Mutations in a minibinder designed against CheW

The starting design is a 94-residue helical minibinder that sits against CheW, a chemotaxis coupling protein from Bacillota, using its second and third helices and the loop between them. All structures and binding effects described here come from computation, and none has been measured.

Target sequence: MSVQLVVFALGTDEYGIDISTINGILRAKKFKIQSLPDTDKSIEGIINLRGQINYIFNLRTKFNLVKKEFLEESKFIMLNVNGSTTGCIVDEVTDIVKLDDQDIQLAPEFINTCSSSYITGIGKLEDRMIIILDPQKIFAKEINLIE

Starting binder sequence: QNRYERIFRFALRKLEEFAKKQGLSAEKRKELERAFKLLFDLMDFDFDFDADDARDFLNLMERFMKRNFGIDADAVKKFFEELFNEVIEEFFNQ

The predicted pose of the binder on its target:
Amino acid sequence: MSVQLVVFALGTDEYGIDISTINGILRAKKFKIQSLPDTDKSIEGIINLRGQINYIFNLRTKFNLVKKEFLEESKFIMLNVNGSTTGCIVDEVTDIVKLDDQDIQLAPEFINTCSSSYITGIGKLEDRMIIILDPQKIFAKEINLIE
Amino acid sequence: QNRYERIFRFALRKLEEFAKKQGLSAEKRKELERAFKLLFDLMDFDFDFDADDARDFLNLMERFMKRNFGIDADAVKKFFEELFNEVIEEFFNQ
């Protein structure tokens, strides 16, 4: 069995999300993000996408990484989460990869019982390691706060 | 109006010709076509596909193709460089 991942960067680290859960990949600079006052810091704001409001989350903030200004290469990855579209901003989309079961080391049980329950495993590709994320879990708390 | 559709069809035709020349089986060419369409649809999600989107799309397809089909990496790189120039010339520079 194999999975196809969209691979993206936050700094020098690479992360992957199953391409089947992604609705779109957008160049962030094409949009103006409207900030929302007094919201969770991982919520970067909202964008108007074809007349619909979409929340944009900041993964650097979610992962407690140093916040960084948008790059020319910055992308929104628009995810399908529980039947609605939710976006996150990333530094760059770097690759599309196909991994088989033997290329994926499932997350240890202690990670899945901690605050990082949204990590499903580590993909191994040549000399690269890709942290595989579950989009249904990564923003579950924040989506509940918005609703 | 349907610039993204014309770009898609133009690029896909070129890619199919290249894949045949490189000796890919019909099954592998179908796999490549499915990946090509999937990624293109993801990157035209806002229906505002521009030259920067075309560059990003073709760069990602180049990396995907280099890894997954056993084609010489320099041949893939050269093909996508030429394809990008053709796309820009045909659809964005008039």

From helix 2, binder L38 rests on target I19, L39 on target I96, and L42 along target I19 and I22 to G24, with a main-chain hydrogen bond to target I25. In the loop, binder F45 lies against target N23, G24, L26, L49 and M78, while binder aspartates gather around target K30. Helix 3 follows the target strand from V93 to I96. Each design below is made from, and compared with, the best so far, called the reference. Mutations always refer to the binder.

Design 1 carries D46Q. The loop aspartate lies against target L26 and F31 and forms a salt bridge with target K30. Relative to the reference, predicted binding is weaker. The glutamine gives up these contacts and only grazes target R50, and binder F45 loses touch with target M78. A short, charged side chain probably helps seat the loop in a way the longer, neutral amide cannot. The starting design remains the reference.

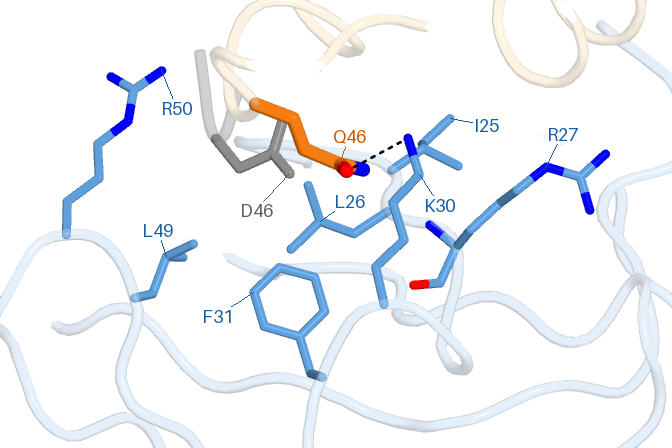
D46Q near target L26, K30, F31 and R50, with the old side chain in gray, the new one in orange and target residues in blue. These views use one predicted model apiece and draw its polar contacts as dashes; the text goes by what most predictions agree on, which may be fewer bonds.

Design 2 carries A35T, at a helix 2 alanine that has no lasting contact with the target. The modelled complex is tighter than that of the reference. The threonine hydrogen-bonds to target Q4, and binder L60 gains a contact with target T94. The likely benefit is a small polar side chain that reaches a partner the methyl group could not engage. A35T is carried forward into the reference.

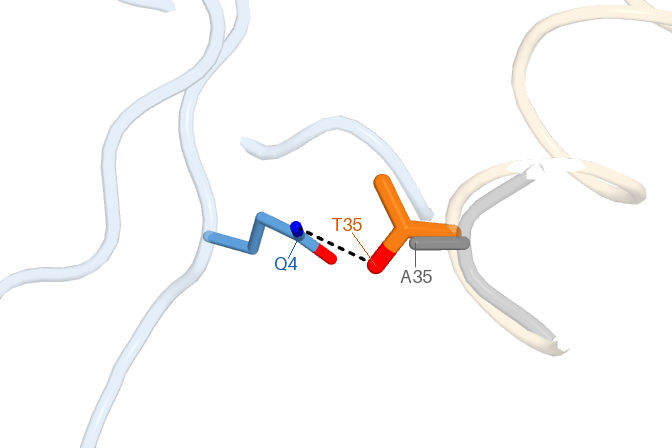
A35T beside target Q4.

Design 3 combines M43I and F64E. M43 in helix 2 only brushes target I25, whereas F64 in helix 3 rests on target I96. The variant is likely a far poorer binder than the reference. I43 still brushes target I25, but E64 hardly reaches target I96, and the links from binder T35 to target Q4 and from binder L60 to target T94 disappear. Replacing an aromatic ring with a charge beside a hydrophobic residue is a plausible cause, although the mutations are not tested separately, and the branched isoleucine could also disturb its helix. Neither is kept.

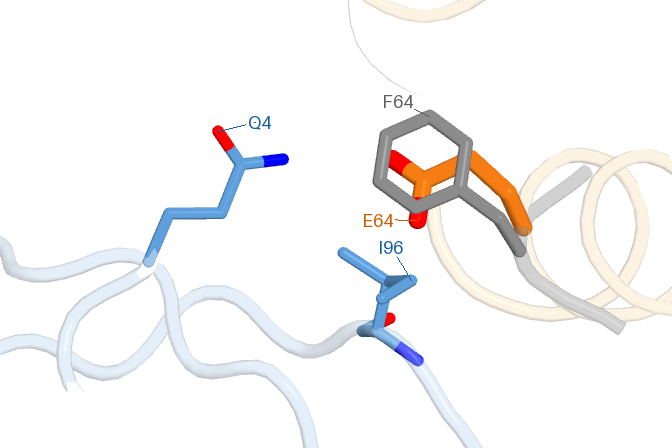
F64E with target Q4 and I96.

Design 4 carries L39D, at a helix 2 leucine that also touches target I96. Predicted binding falls far below that of the reference. The aspartate still meets target I96, and binder L60 now touches it too, but binder T35 loses its hydrogen bond to target Q4 and binder L42 slips off target N23 and G24. A carboxylate is costly to remove from water, and placing one against this nonpolar surface probably unsettles helix 2. The leucine stays.

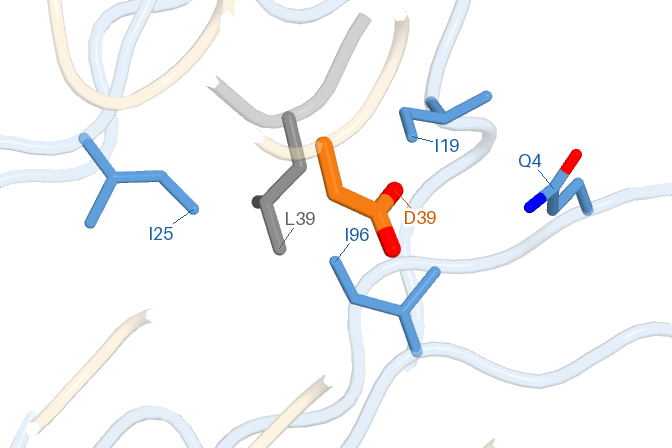
L39D among target Q4, I19, I25 and I96.

Design 5 carries R63H. The helix 3 arginine hydrogen-bonds to the backbone of target T94. The new complex is computed to be about as tight as the reference. Histidine makes the same bond, which suggests that a hydrogen-bond donor serves here without arginine's length or full charge. The reference is unchanged.

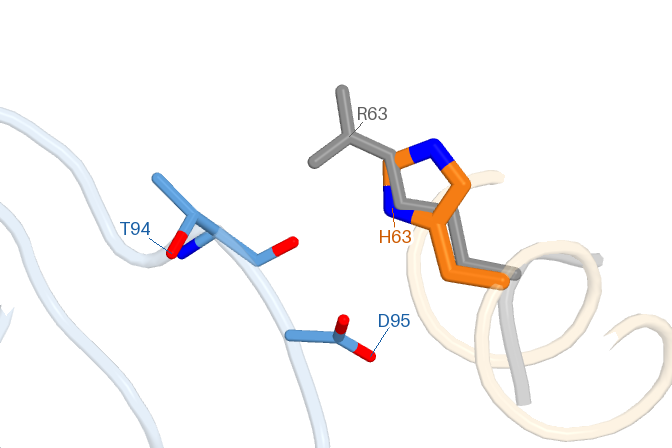
R63H next to target T94 and D95.

Design 6 combines F45H and D56G. In the reference, F45 touches target N23, G24, L26, L49, M78 and T85 and has a backbone hydrogen bond to target R50, while D56 in helix 3 forms salt bridges with target R27 and K75. This pair likely makes a poorer binder. H45 merely skims target R50, and G56 has no persistent partner. The loop contacts also rearrange: binder D46 leaves target L26, K30 and F31 to pair with target R50, and binder F47 picks up target F31. The smaller, more polar ring may fail to hold the hydrophobic patch, but glycine also removes salt bridges and tends to destabilize helices, so the loss cannot be assigned to either alone. Both are discarded.

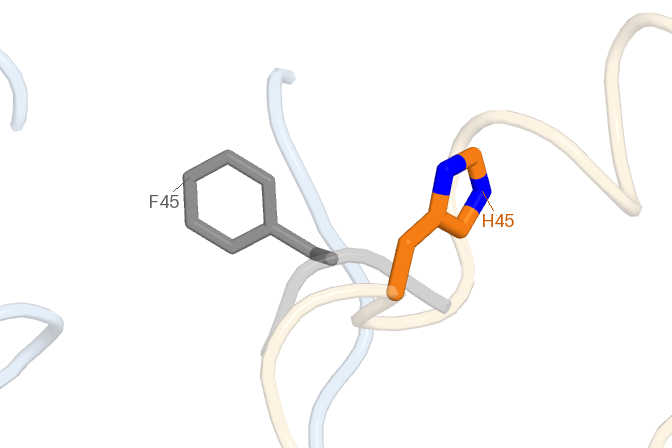
F45H, with the old binder laid onto the new pose and no target residue close enough to be drawn.

Design 7 carries R67E. This helix 3 arginine forms a salt bridge with target D95 and leans on target L125, although it also lies near the positive charge of target R128. Binding is predicted to be weaker than for the reference. The glutamate now sets a negative charge beside target D95. Binder R63 takes over the salt bridge, itself coming near target R128, and binder D48 loses its salt bridge with target K30. Turning an attraction into a repulsion is the likely cost, and R67 is retained.

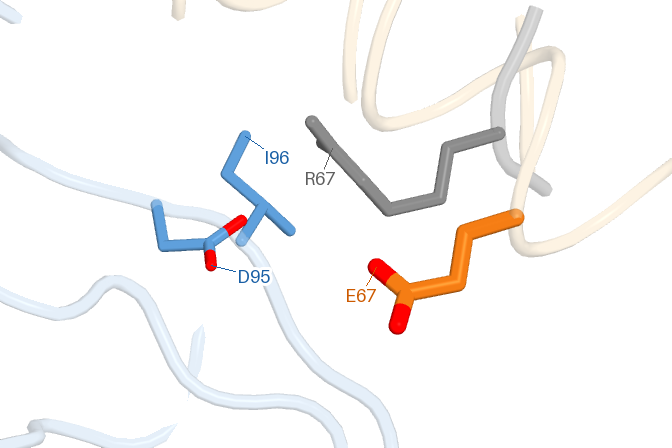
R67E near target D95 and I96, with the old binder laid onto the new pose.

Design 8 combines L38K and N68E. L38 in helix 2 lies on target I19, and N68 in helix 3 has no regular partner on the target. The variant is modelled to bind more tightly than the reference. K38 keeps the contact with target I19, presumably through the aliphatic part of its chain, and E68 makes a glancing contact with target K98. Binder D56 also comes near the similarly charged target E73. Attraction between E68 and target K98 may help, but the contacts do not clearly explain the gain, and neither mutation is isolated. Both join A35T in the reference.

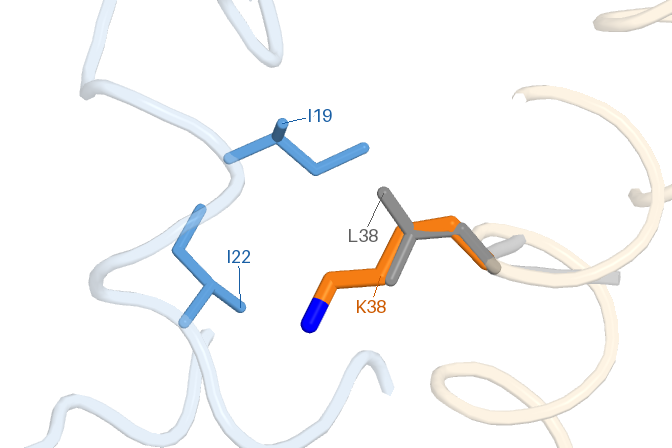
L38K beside target I19 and I22.

Design 9 carries E16K, at a helix 1 glutamate that does not engage the target. It is likely on par with the reference as a binder. The lysine finds no partner either, while elsewhere binder E31 settles against target K98 and binder K28 approaches the same positive charge. The reversal is probably tolerated because it lies outside the interface, and it is not adopted.

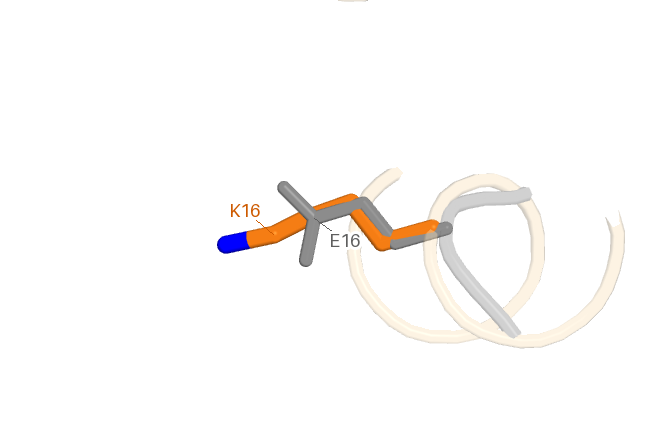
E16K, with no target residue close enough to be drawn.

Design 10 combines E33V and L39V, both in helix 2. E33 makes no sustained target contact, and L39 rests on target I96. Predicted binding is equivalent to that of the reference. V33 stays clear of the target, and V39 preserves the contact with target I96. Set beside L39D, this suggests that nonpolar character matters more than exact size at position 39. The reference stands.

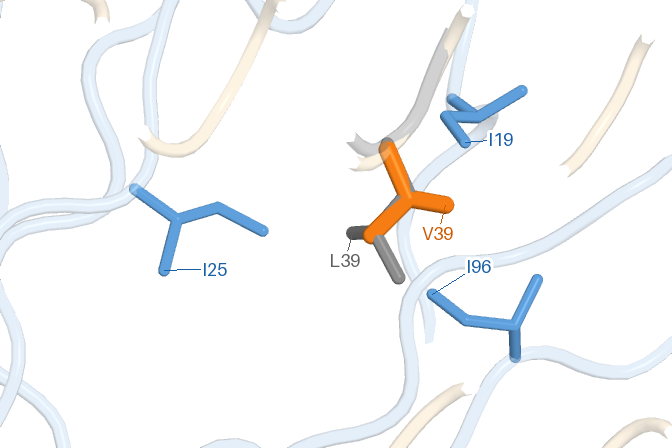
L39V among target I19, I25 and I96.

Design 11 carries D52E. The helix 3 aspartate lies against target R27, with the negative charge of target E72 nearby. The complex is expected to be about as tight as the reference. The longer glutamate adds salt bridges to target R27 and K29 but remains near target E72. Competition from water and the persisting repulsion may leave little net gain, and the mutation is not kept.

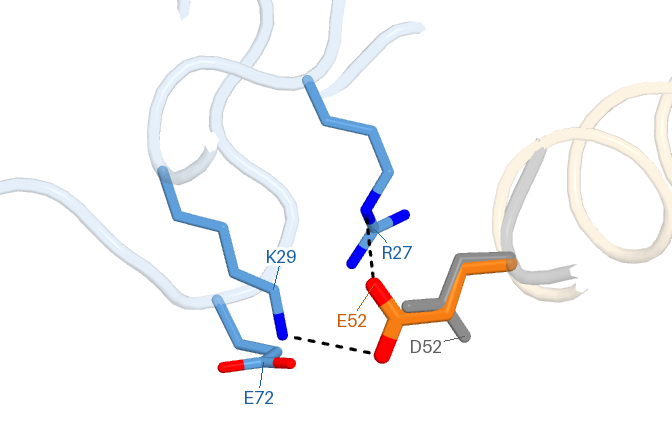
D52E with target R27, K29 and E72.

Design 12 carries R9N, at a helix 1 arginine with no stable target contact. The variant likely binds about as well as the reference. The asparagine also stays off the target, which probably accounts for the result. Binder D56 is no longer close to target E73, with no evident benefit, and the reference is retained.

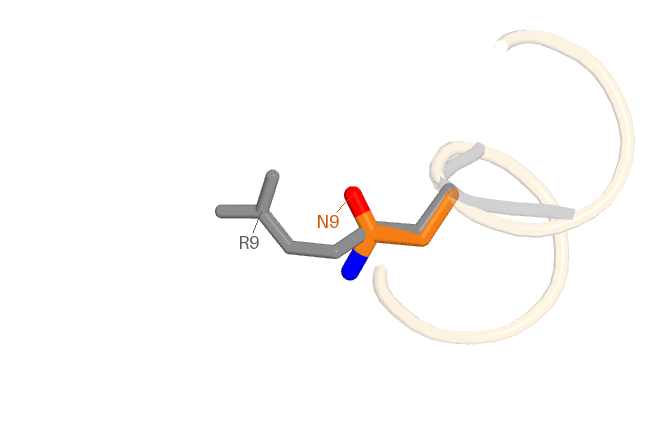
R9N, with no target residue near enough to be shown.

Design 13 carries E82D, in helix 4, where the glutamate lies outside the interface. Computed binding matches that of the reference. The aspartate keeps the charge and gains no partner, so the target probably senses little difference, although binder D56 again loses its proximity to target E73. The mutation is not carried forward.

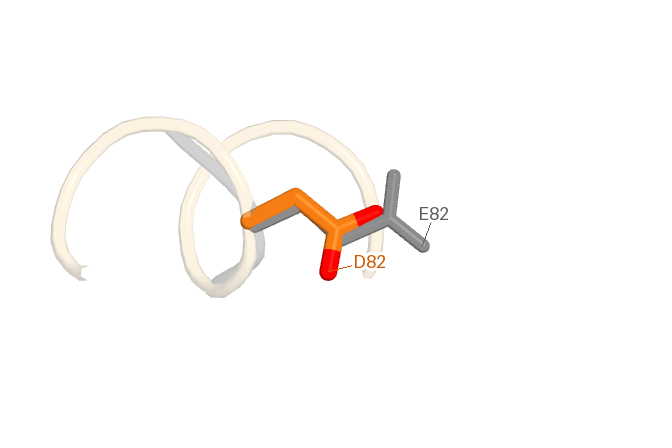
E82D, with no target residue within drawing range.

Design 14 carries I88V, at another helix 4 position that does not engage the target. The modelled complex holds about as tightly as the reference. Valine likewise makes no lasting target contact, and the binder appears to tolerate the loss of a methylene group. The reference stays as it is.

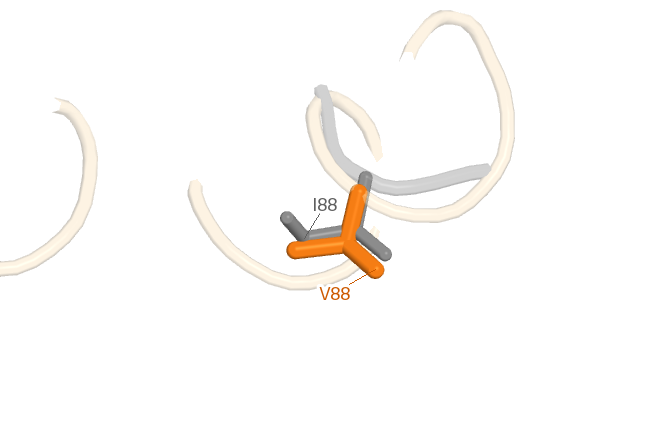
I88V, with no target residue close enough to appear.

Design 15 carries D56L. The aspartate forms salt bridges with target R27 and K75 and sits near the negative charge of target E73. The variant is likely comparable to the reference in binding. Leucine rests against target K75, binder D50 and D52 form salt bridges with target R27, and binder M43 comes into contact with target I25. These substitutes, and relief from target E73, may offset the lost charge pairs. The result hints that F45H weighed more in design 6, though leucine supports a helix and offers contact surface where glycine does not. D56L is not adopted.

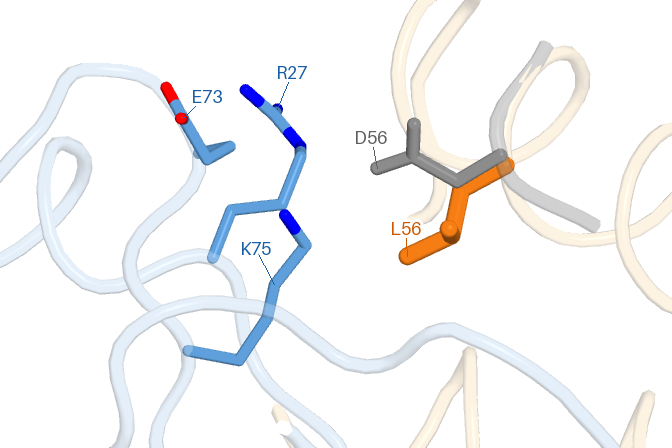
D56L near target R27, E73 and K75.

The best design overall is design 8, which carries A35T, L38K and N68E. It is predicted to bind more tightly than the starting design, and its interface is modelled with confidence.

Final binder sequence: QNRYERIFRFALRKLEEFAKKQGLSAEKRKELERTFKKLFDLMDFDFDFDADDARDFLNLMERFMKREFGIDADAVKKFFEELFNEVIEEFFNQ

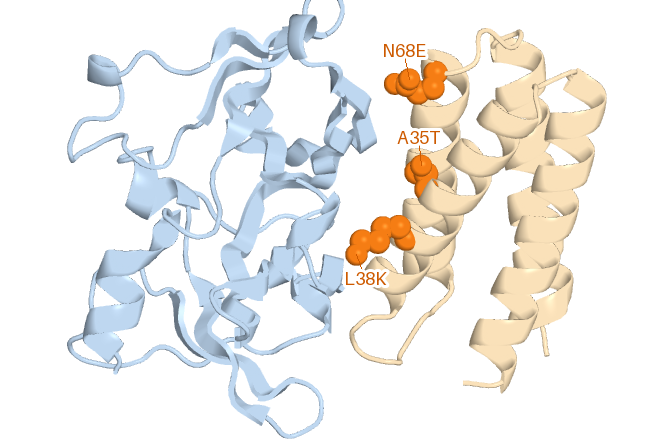
The whole final complex, with the target in pale blue, the binder in pale orange and the side chains that differ from the start as orange spheres.

Against CheW, the predictions favor a nonpolar center flanked by matched polar groups. Target I96 is best covered by hydrophobic side chains: leucine or valine at binder position 39 and, on less direct evidence, phenylalanine at 64. Binder F45 spans the patch around target L26, L49 and M78 and appears worth keeping. Binder L42 and L60 contribute further packing but are never varied. Around this center, the models favor threonine at binder position 35 for target Q4, aspartate at 46 for target K30, a hydrogen-bond donor at 63 for the backbone of target T94, and arginine at 67 for target D95. Binder K38 and E68 are favored as a pair.

The predictions argue against acidic side chains facing target I96 or D95, and against trading binder D46 for a neutral amide. Adding salt bridges at binder position 52, replacing those at 56 with leucine packing, or making the tested changes in helices 1 and 4 leaves predicted binding about where it was.